# Redesigning a minibinder against D-dopachrome decarboxylase

The target was D-dopachrome decarboxylase from the sea cucumber Stichopus japonicus, a relative of the cytokine MIF; the chain used may be one domain of it. The binder was a minibinder of 93 residues. All structures and outcomes here are computed, not measured: each effect on binding is inferred from how a structure prediction model judged the interface.

Target sequence: MPLIFITTNLSKDKVPDNFISEFAEEVAHIMKKPIQVVTVAIRTDVQMFRFGSTDPAAVVMVRDLQPFDNPERNKKTSSGIINFVVEGLKLSPNRINTVMLPEDANCIGLGDGSLLSEKQH

Starting design: SDAEDFYDMLARVAFLKSKRNPGAKSGEFIVLWNGKQITQRYEIVSVEKSPDGSEQRIRYRATIEDDGVTREVEFEVYLVNGKLVSTTLLRAD

Folding the sequences together gives this model.
Amino acid sequence: MPLIFITTNLSKDKVPDNFISEFAEEVAHIMKKPIQVVTVAIRTDVQMFRFGSTDPAAVVMVRDLQPFDNPERNKKTSSGIINFVVEGLKLSPNRINTVMLPEDANCIGLGDGSLLSEKQH
Amino acid sequence: SDAEDFYDMLARVAFLKSKRNPGAKSGEFIVLWNGKQITQRYEIVSVEKSPDGSEQRIRYRATIEDDGVTREVEFEVYLVNGKLVSTTLLRAD
């Protein structure tokens, strides 16, 4: 269950209207998951300081039910996300980071009050 | 393979760039691949549409500059109802 959050100091008017739906499609492709299990969100107008500067920047938090223990695969995932964000938000790639962290199905709550682990076997 | 993933990524970024610049027949961008920044310059060679307009094939010719070495590639993106369904490498030099 991919869960990706972009945090940026860009203003919301710098985000194209269809960016979020296109980002969800691209994440589904990169992570080889059905679009129906992908959640993406973007937070704009955040105060940020990064590498000595408040210039335009973004951090992309990437969560999934995988261990993220293959560095070569992680580089492909990160590069794919950064390539999309650079073009979509017109950010410099050296001002973007991805952070990839595994999810735990015992730590994901559903709207019916159950845990994701109770739905997967 | 790594090579298939690379050309698929090039095609997808070229499509994204061209979609966001309608009317432009060429573009340039930098892609990240395997810890490197690679410059891609593309041009749209052809756009073919099905009779009912639901399917579209866009062919690109691109040059890739990597450490001063230039290569030419051709690829195609396939759209159904405006959504990218697949990419195909047609030629790589």

The target site is made mostly of helix surface. One stretch carries the acids Glu22, Glu25 and Glu26 beside Phe19 and His29; another carries Lys75 and Lys76; a third runs from Ser79 to Gly88, with Ile82, Asn83, Phe84 and Glu87. Loop residues Pro16, Lys90, Pro93 and Asn94 complete it. The starting design covered this surface mainly with its first helix, helped by its first strand.

1. The first mutant was K17H + L32S. On the binder's first helix, Lys17 formed a salt bridge with target Glu87 but also sat near Lys90, a like charge. On the first strand, Leu32 packed against Ile82 and Pro93, and its backbone hydrogen-bonded to Asn83. The mutant ranked higher than the starting design, so both substitutions were carried forward. His17 still packed on Glu87, and Ser32 kept the backbone bond while giving up the leucine's packing. Relief of the repulsion near Lys90 may have helped, though the two changes cannot be separated.

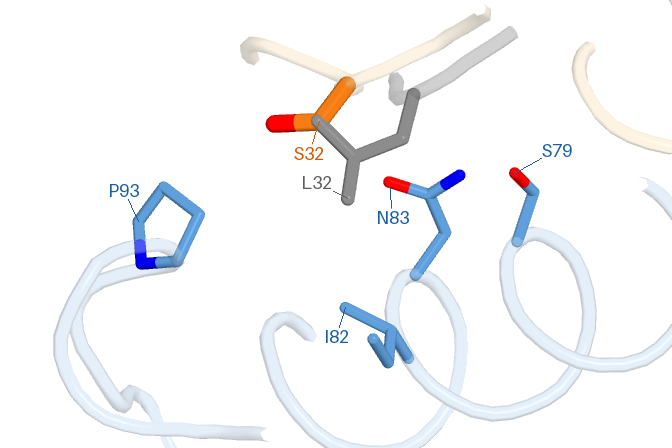
L32S in close-up, with the old side chain gray, the new one orange and target residues Ser79, Ile82, Asn83 and Pro93 blue. Only one of the repeated predictions is pictured each time, with dashes for its possible hydrogen bonds; a bond that most other predictions lack is treated as absent in the text.

2. Next came L16Y + R20F, both on the first helix. Leu16 packed on Phe84 and Glu87 of the target, while Arg20 lay against Pro16. With this pair the modelled interaction got stronger, and the mutant became the best design so far. Tyr16 kept the leucine's contacts and added packing and a hydrogen bond to Glu26. Phe20 reached Pro16, Phe19, Phe84, Glu87 and Gly88. Larger aromatic surface probably suited this partly greasy patch, but the pair was tested together.

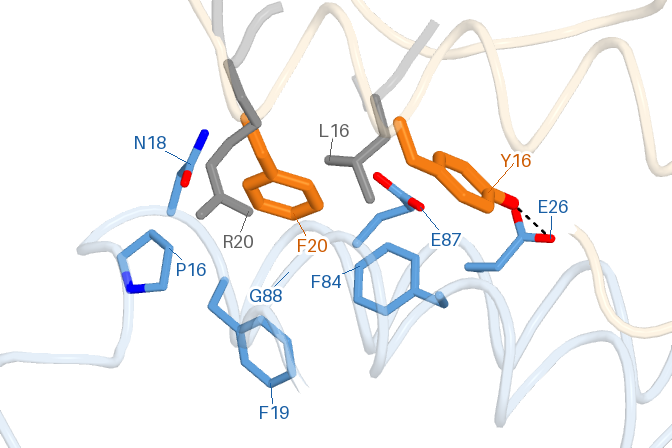
R20F and L16Y in close-up, with target residues Pro16, Asn18, Phe19, Glu26, Phe84, Glu87 and Gly88.

3. D8T + N21L altered two residues at the edge of the contact. Asp8, on the first helix, was only marginally in reach of target His29, and Asn21, in the loop after that helix, was similarly peripheral to Lys90. The mutant ranked far lower, and the best design so far was kept. Thr8 had no steady contact and Leu21 stayed marginal at Lys90. Loss of the negative charge near His29 is one possible cause, but such small contact changes do not account for so large a drop.

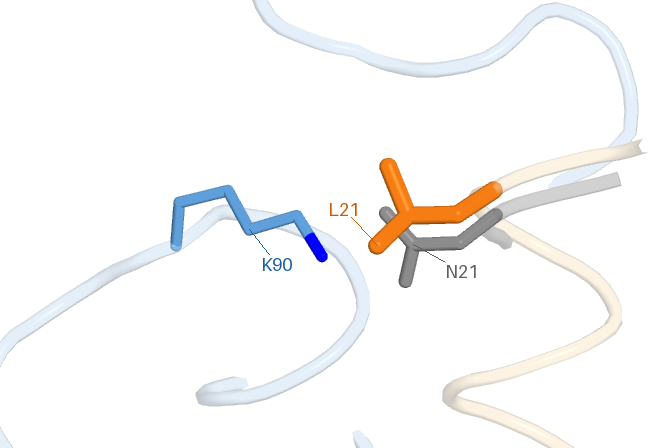
N21L in close-up, with target residue Lys90.

4. V13I + Y16L returned to the middle of the first helix. Val13 packed on target Asn83 and Glu87; Tyr16 packed on Glu26, Phe84 and Glu87 and hydrogen-bonded to Glu26. This mutant ranked lower and was not kept. Ile13 held the valine's contacts, whereas Leu16 retained only Phe84. Leucine cannot replace tyrosine's hydrogen bond, which probably contributed, although V13I may also have mattered.

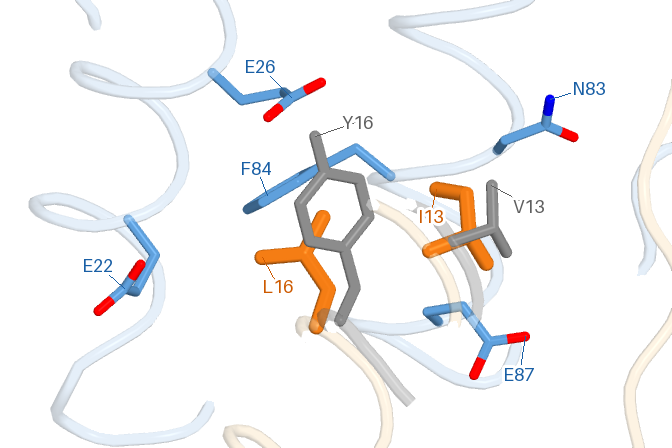
Y16L and V13I in close-up, with target residues Glu22, Glu26, Asn83, Phe84 and Glu87.

5. In D2E + K19D, one substitution preserved charge and the other reversed it. Asp2, at the start of the first helix, made a salt bridge with target Lys76; Lys19, near the helix's end, made one with Glu22 and packed on it. The predicted interaction became much weaker, leaving the best design so far unchanged. The model could not place this mutant reliably, so its new contacts cannot be read. An aspartate facing Glu22 would be expected to repel it, a likely part of the loss.

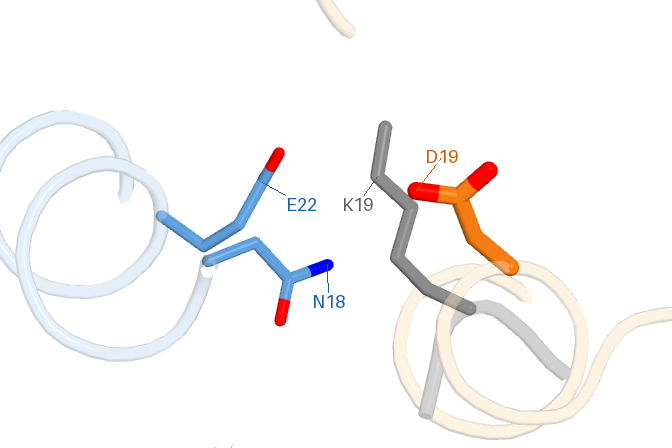
K19D, laid onto the earlier design's pose, with target residues Asn18 and Glu22.

6. D8S + F20W changed Asp8, still marginal at target His29, and Phe20, which packed on Pro16, Phe19, Phe84, Glu87 and Gly88. The result ranked lower, and neither substitution was carried forward. Trp20 kept every one of those contacts and gained a hydrogen bond to Glu22, while Ser8 touched nothing steadily. Elsewhere, Met9 lost Gly80 and Tyr16 lost Glu87. The bulkier tryptophan may have disturbed its neighbours, but D8S could share the blame.

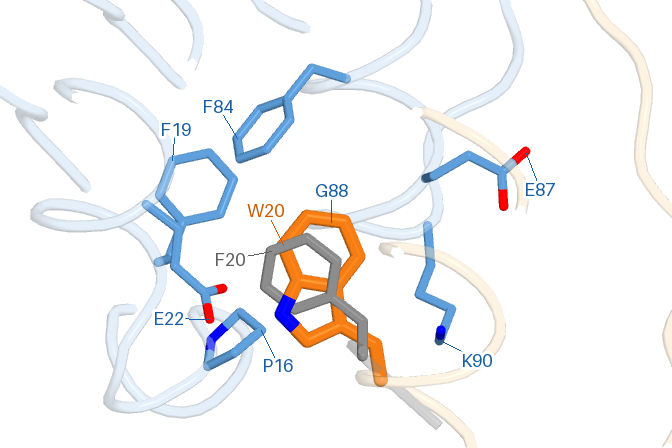
F20W in close-up, with target residues Pro16, Phe19, Glu22, Phe84, Glu87, Gly88 and Lys90.

7. F29P + L79V moved away from the first helix. Phe29, in the loop before the first strand, packed on target Glu87; Leu79, on the fourth strand, had no steady target contact. The mutant ranked higher and became the best design so far, with both substitutions retained. Pro29 made only slight contact with Glu87, and Val79 still had none. The contacts do not explain the gain.

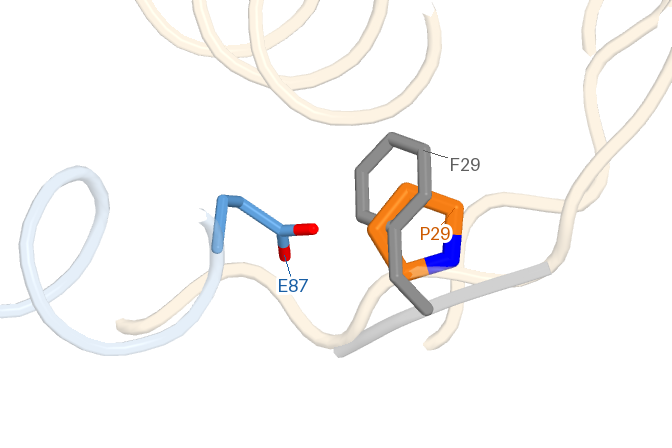
F29P in close-up, with target residue Glu87.

8. M9L + P29E followed. Met9, on the first helix, packed on target Ser79, Gly80 and Asn83, while Pro29 lay at the margin of Glu87. The modelled interaction got weaker, so the previous design stood. Leu9 held only Asn83, and Glu29 packed on Glu87 despite sharing its negative charge. That repulsion is a plausible cost, as is the lost packing at position 9; the pair does not say which weighed more.

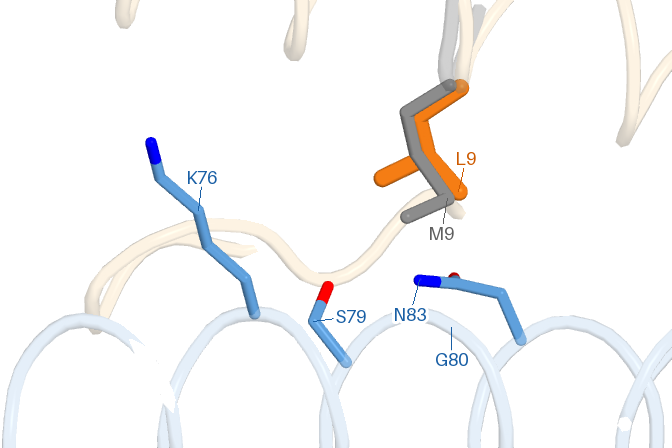
M9L in close-up, with target residues Lys76, Ser79, Gly80 and Asn83.

9. M9R + S32P tested Met9 again, with its packing on target Ser79, Gly80 and Asn83, alongside Ser32, whose backbone hydrogen-bonded to Asn83. It ranked far lower and was set aside. Arg9 gained hydrogen bonds to Ser79 and to the backbone of Lys76, but Asp5 and Trp33 lost their packing on Lys76. Pro32 packed on Asn83 and Pro93 without the backbone bond. Proline lacks the backbone hydrogen such a bond can require, so this substitution may have been costly.

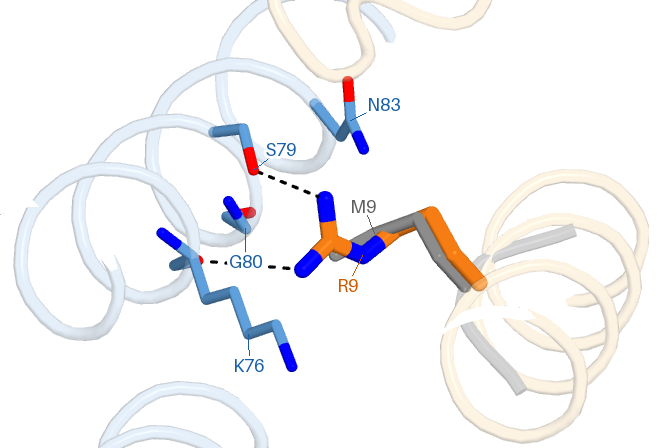
M9R in close-up, with target residues Lys76, Ser79, Gly80 and Asn83.

10. F20M + V31L exchanged hydrophobic residues for other hydrophobic ones. Phe20 now packed on target Pro16, Phe19, Glu22, Phe84, Glu87 and Gly88; Val31, on the first strand, was marginal at Asn83. This mutant also ranked lower, and the best design so far remained in place. Met20 kept only Pro16 and Gly88, while Leu31 stayed marginal. Loss of the aromatic ring's broad contact is a reasonable explanation, with V31L an unresolved contributor.

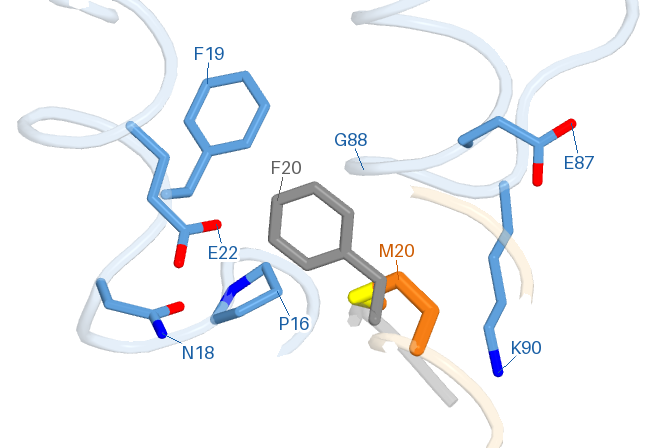
F20M in close-up, with target residues Pro16, Asn18, Phe19, Glu22, Glu87, Gly88 and Lys90.

11. D2E + R12K kept the charge at both positions. Asp2 formed a salt bridge with target Lys76; Arg12, on the first helix, formed one with Glu26 and packed on His29. The predicted interaction weakened, and neither substitution was adopted. Glu2 no longer paired with Lys76 and came near Glu72, a like charge. Lys12 hydrogen-bonded to His29 but lost the salt bridge to Glu26. Both lost charge pairs probably counted, in unknown proportion.

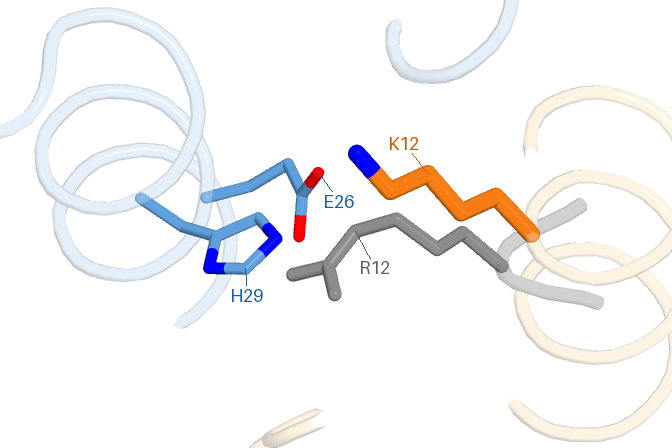
R12K in close-up, with target residues Glu26 and His29.

12. M9Y + F20R put an aromatic residue at one position and took one from another. Met9 packed on target Ser79, Gly80 and Asn83; Phe20 covered Pro16, Phe19, Glu22, Phe84, Glu87 and Gly88. The mutant ranked about level with the best design so far, which was retained. Tyr9 packed on Lys76, Ser79 and Gly80 and hydrogen-bonded to the backbone of Lys76. Arg20 gave up most of the packing but made salt bridges with Glu22 and Glu87. Charge pairing may have offset the lost hydrophobic contact.

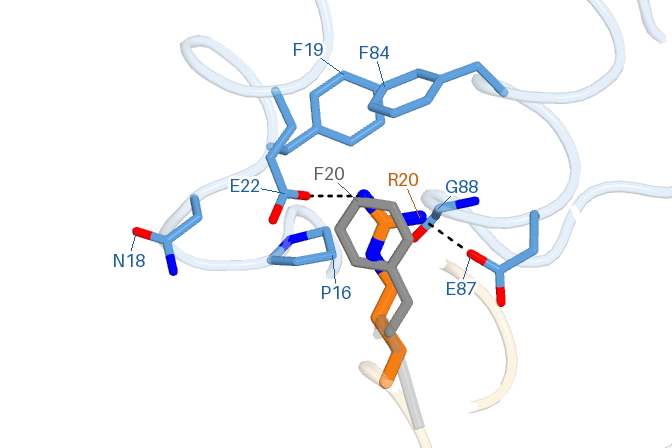
F20R in close-up, with target residues Pro16, Asn18, Phe19, Glu22, Phe84, Glu87 and Gly88.

13. H17W + I30V paired a large aromatic substitution with a small trim. His17 packed on target Glu87; Ile30, on the first strand, was marginal at Asn83 and Glu87. The outcome was a much lower rank, and the best design so far did not change. Trp17 still packed on Glu87 and even gained a hydrogen bond to it, while Val30 remained marginal. These contacts do not explain the drop; tryptophan's bulk is only a possible cause.

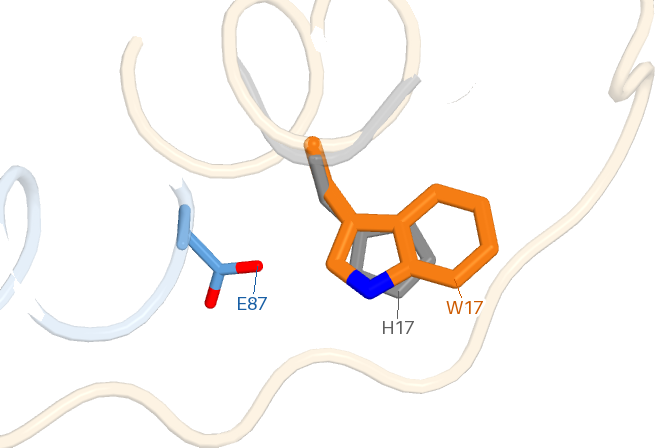
H17W in close-up, with target residue Glu87.

14. V31N + Q37V swapped polarity at two strand positions. Val31 was marginal at target Asn83; Gln37, on the second strand, packed on Pro93 and hydrogen-bonded to Asn94. The mutant ranked far lower and was dropped. Asn31 remained marginal, but Val37 had no steady contact, and Met9 lost Gly80 and Asn83. Valine's side chain cannot form the hydrogen bond glutamine made, a likely part of the loss, though V31N cannot be excluded.

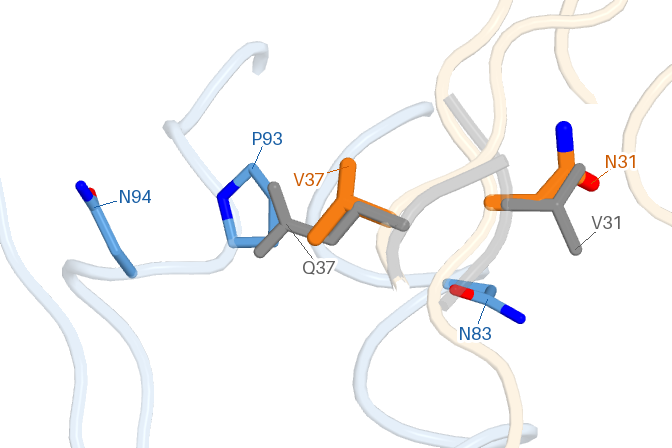
Q37V and V31N in close-up, with target residues Asn83, Pro93 and Asn94.

15. V31A + S32F changed neighbours on the first strand. Val31 was marginal at target Asn83, and the backbone of Ser32 hydrogen-bonded to that same residue. A much weaker interaction was predicted, so neither substitution was kept. Phe32 retained the backbone bond and added packing on Pro93, yet Met9 lost Gly80 and Asn83 and Asp5 lost its packing on Lys76. The large phenylalanine may have shifted the fit, but V31A is an equally open suspect.

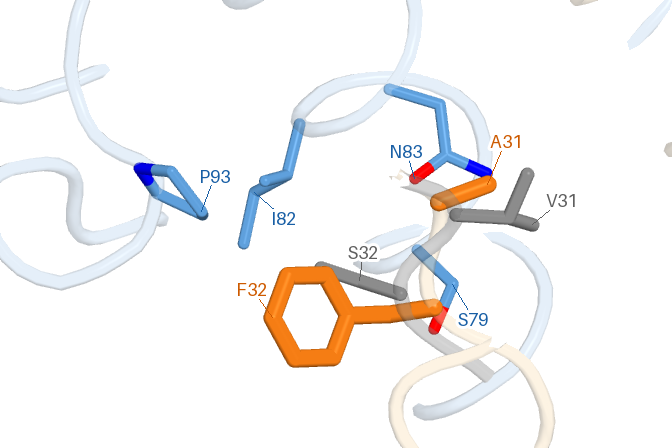
S32F and V31A in close-up, with target residues Ser79, Ile82, Asn83 and Pro93.

16. D5R + N21D altered charge at both ends of the first helix. Asp5 packed on target Lys76 and formed a salt bridge with it; Asn21, in the loop beyond, hydrogen-bonded to Lys90. This mutant ranked lower, and the best design so far was retained. Arg5 still packed on Lys76, now with like charges together, while Asp21 became marginal at Lys90. Repulsion between Arg5 and Lys76 is the likeliest reason.

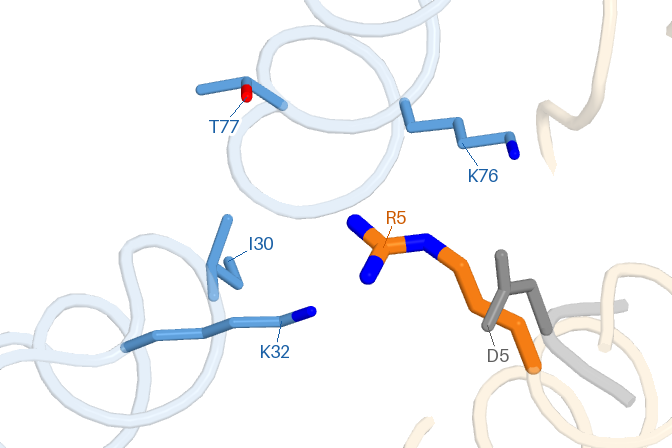
D5R in close-up, with target residues Ile30, Lys32, Lys76 and Thr77.

17. K19Q + G82H finished the series. Lys19 packed on target Glu22 and formed a salt bridge with it; Gly82, in a loop, was marginal at the same residue. The mutant ranked far lower and was not adopted. Its pose was too uncertain for new contacts to be read. Glutamine carries no charge to pair with Glu22, which may explain part of the loss, but G82H was not tested alone.

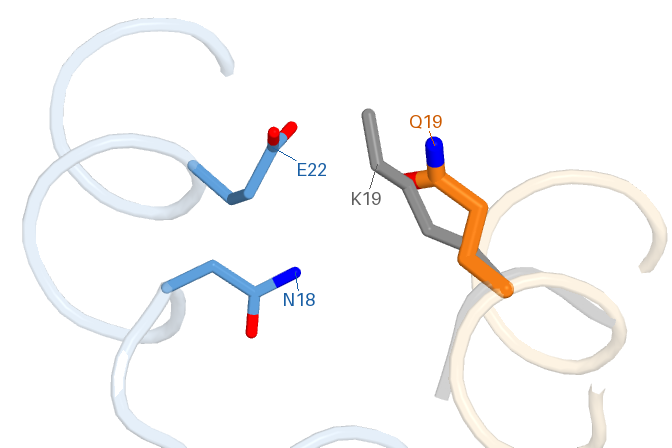
K19Q, laid onto the earlier design's pose, with target residues Asn18 and Glu22.

The best design overall was the mutant from paragraph 7, carrying K17H, L32S, L16Y, R20F, F29P and L79V. It ranked far higher than the starting design, and its interface was predicted with confidence.

Final design: SDAEDFYDMLARVAFYHSKFNPGAKSGEPIVSWNGKQITQRYEIVSVEKSPDGSEQRIRYRATIEDDGVTREVEFEVYVVNGKLVSTTLLRAD

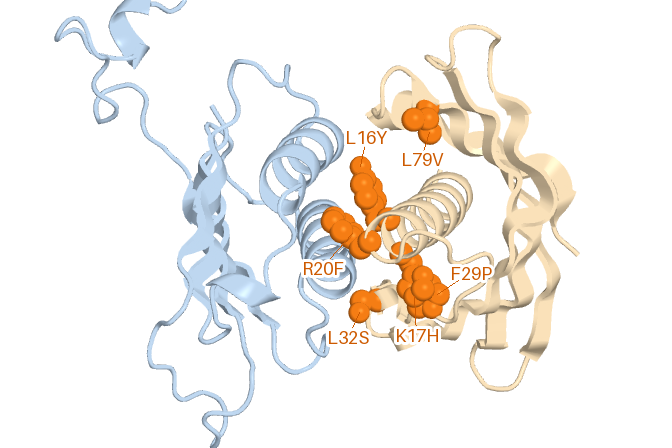
The whole final complex, with the target pale blue, the binder pale orange and the side chains that differ from the start shown as orange spheres.

What this target wants, as far as the predictions favor anything, is a first helix whose charges match the surface beneath it. Acids at binder positions 2 and 5 suit Lys76, with aspartate favored over glutamate at 2. Basic residues at 12 and 19 suit Glu26 and Glu22: arginine was favored at 12, and both mutants that removed the charge at 19 fell far. Asp8, near His29, is best left alone.

Between those charges, tyrosine at 16 was favored over leucine in both directions tested, always with a partner change. Phenylalanine at 20 ranked above tryptophan and methionine in mixed mutants, but arginine remained a possible alternative when paired with Tyr9. Methionine at 9 is a sound default. At 17, histidine was favored over lysine and tryptophan.

On the strands, a small serine at 32 with its backbone bonded to Asn83 was favored over leucine, proline and phenylalanine, and Gln37 is worth keeping for Pro93 and Asn94. Proline at 29 ranked above phenylalanine and glutamate, for reasons the contacts do not show. The main things to avoid are acids facing Glu22 or Glu87, a basic residue facing Lys76, and extra bulk at 17 or 32. Because every mutant combined two substitutions, these preferences remain provisional until each is tested alone.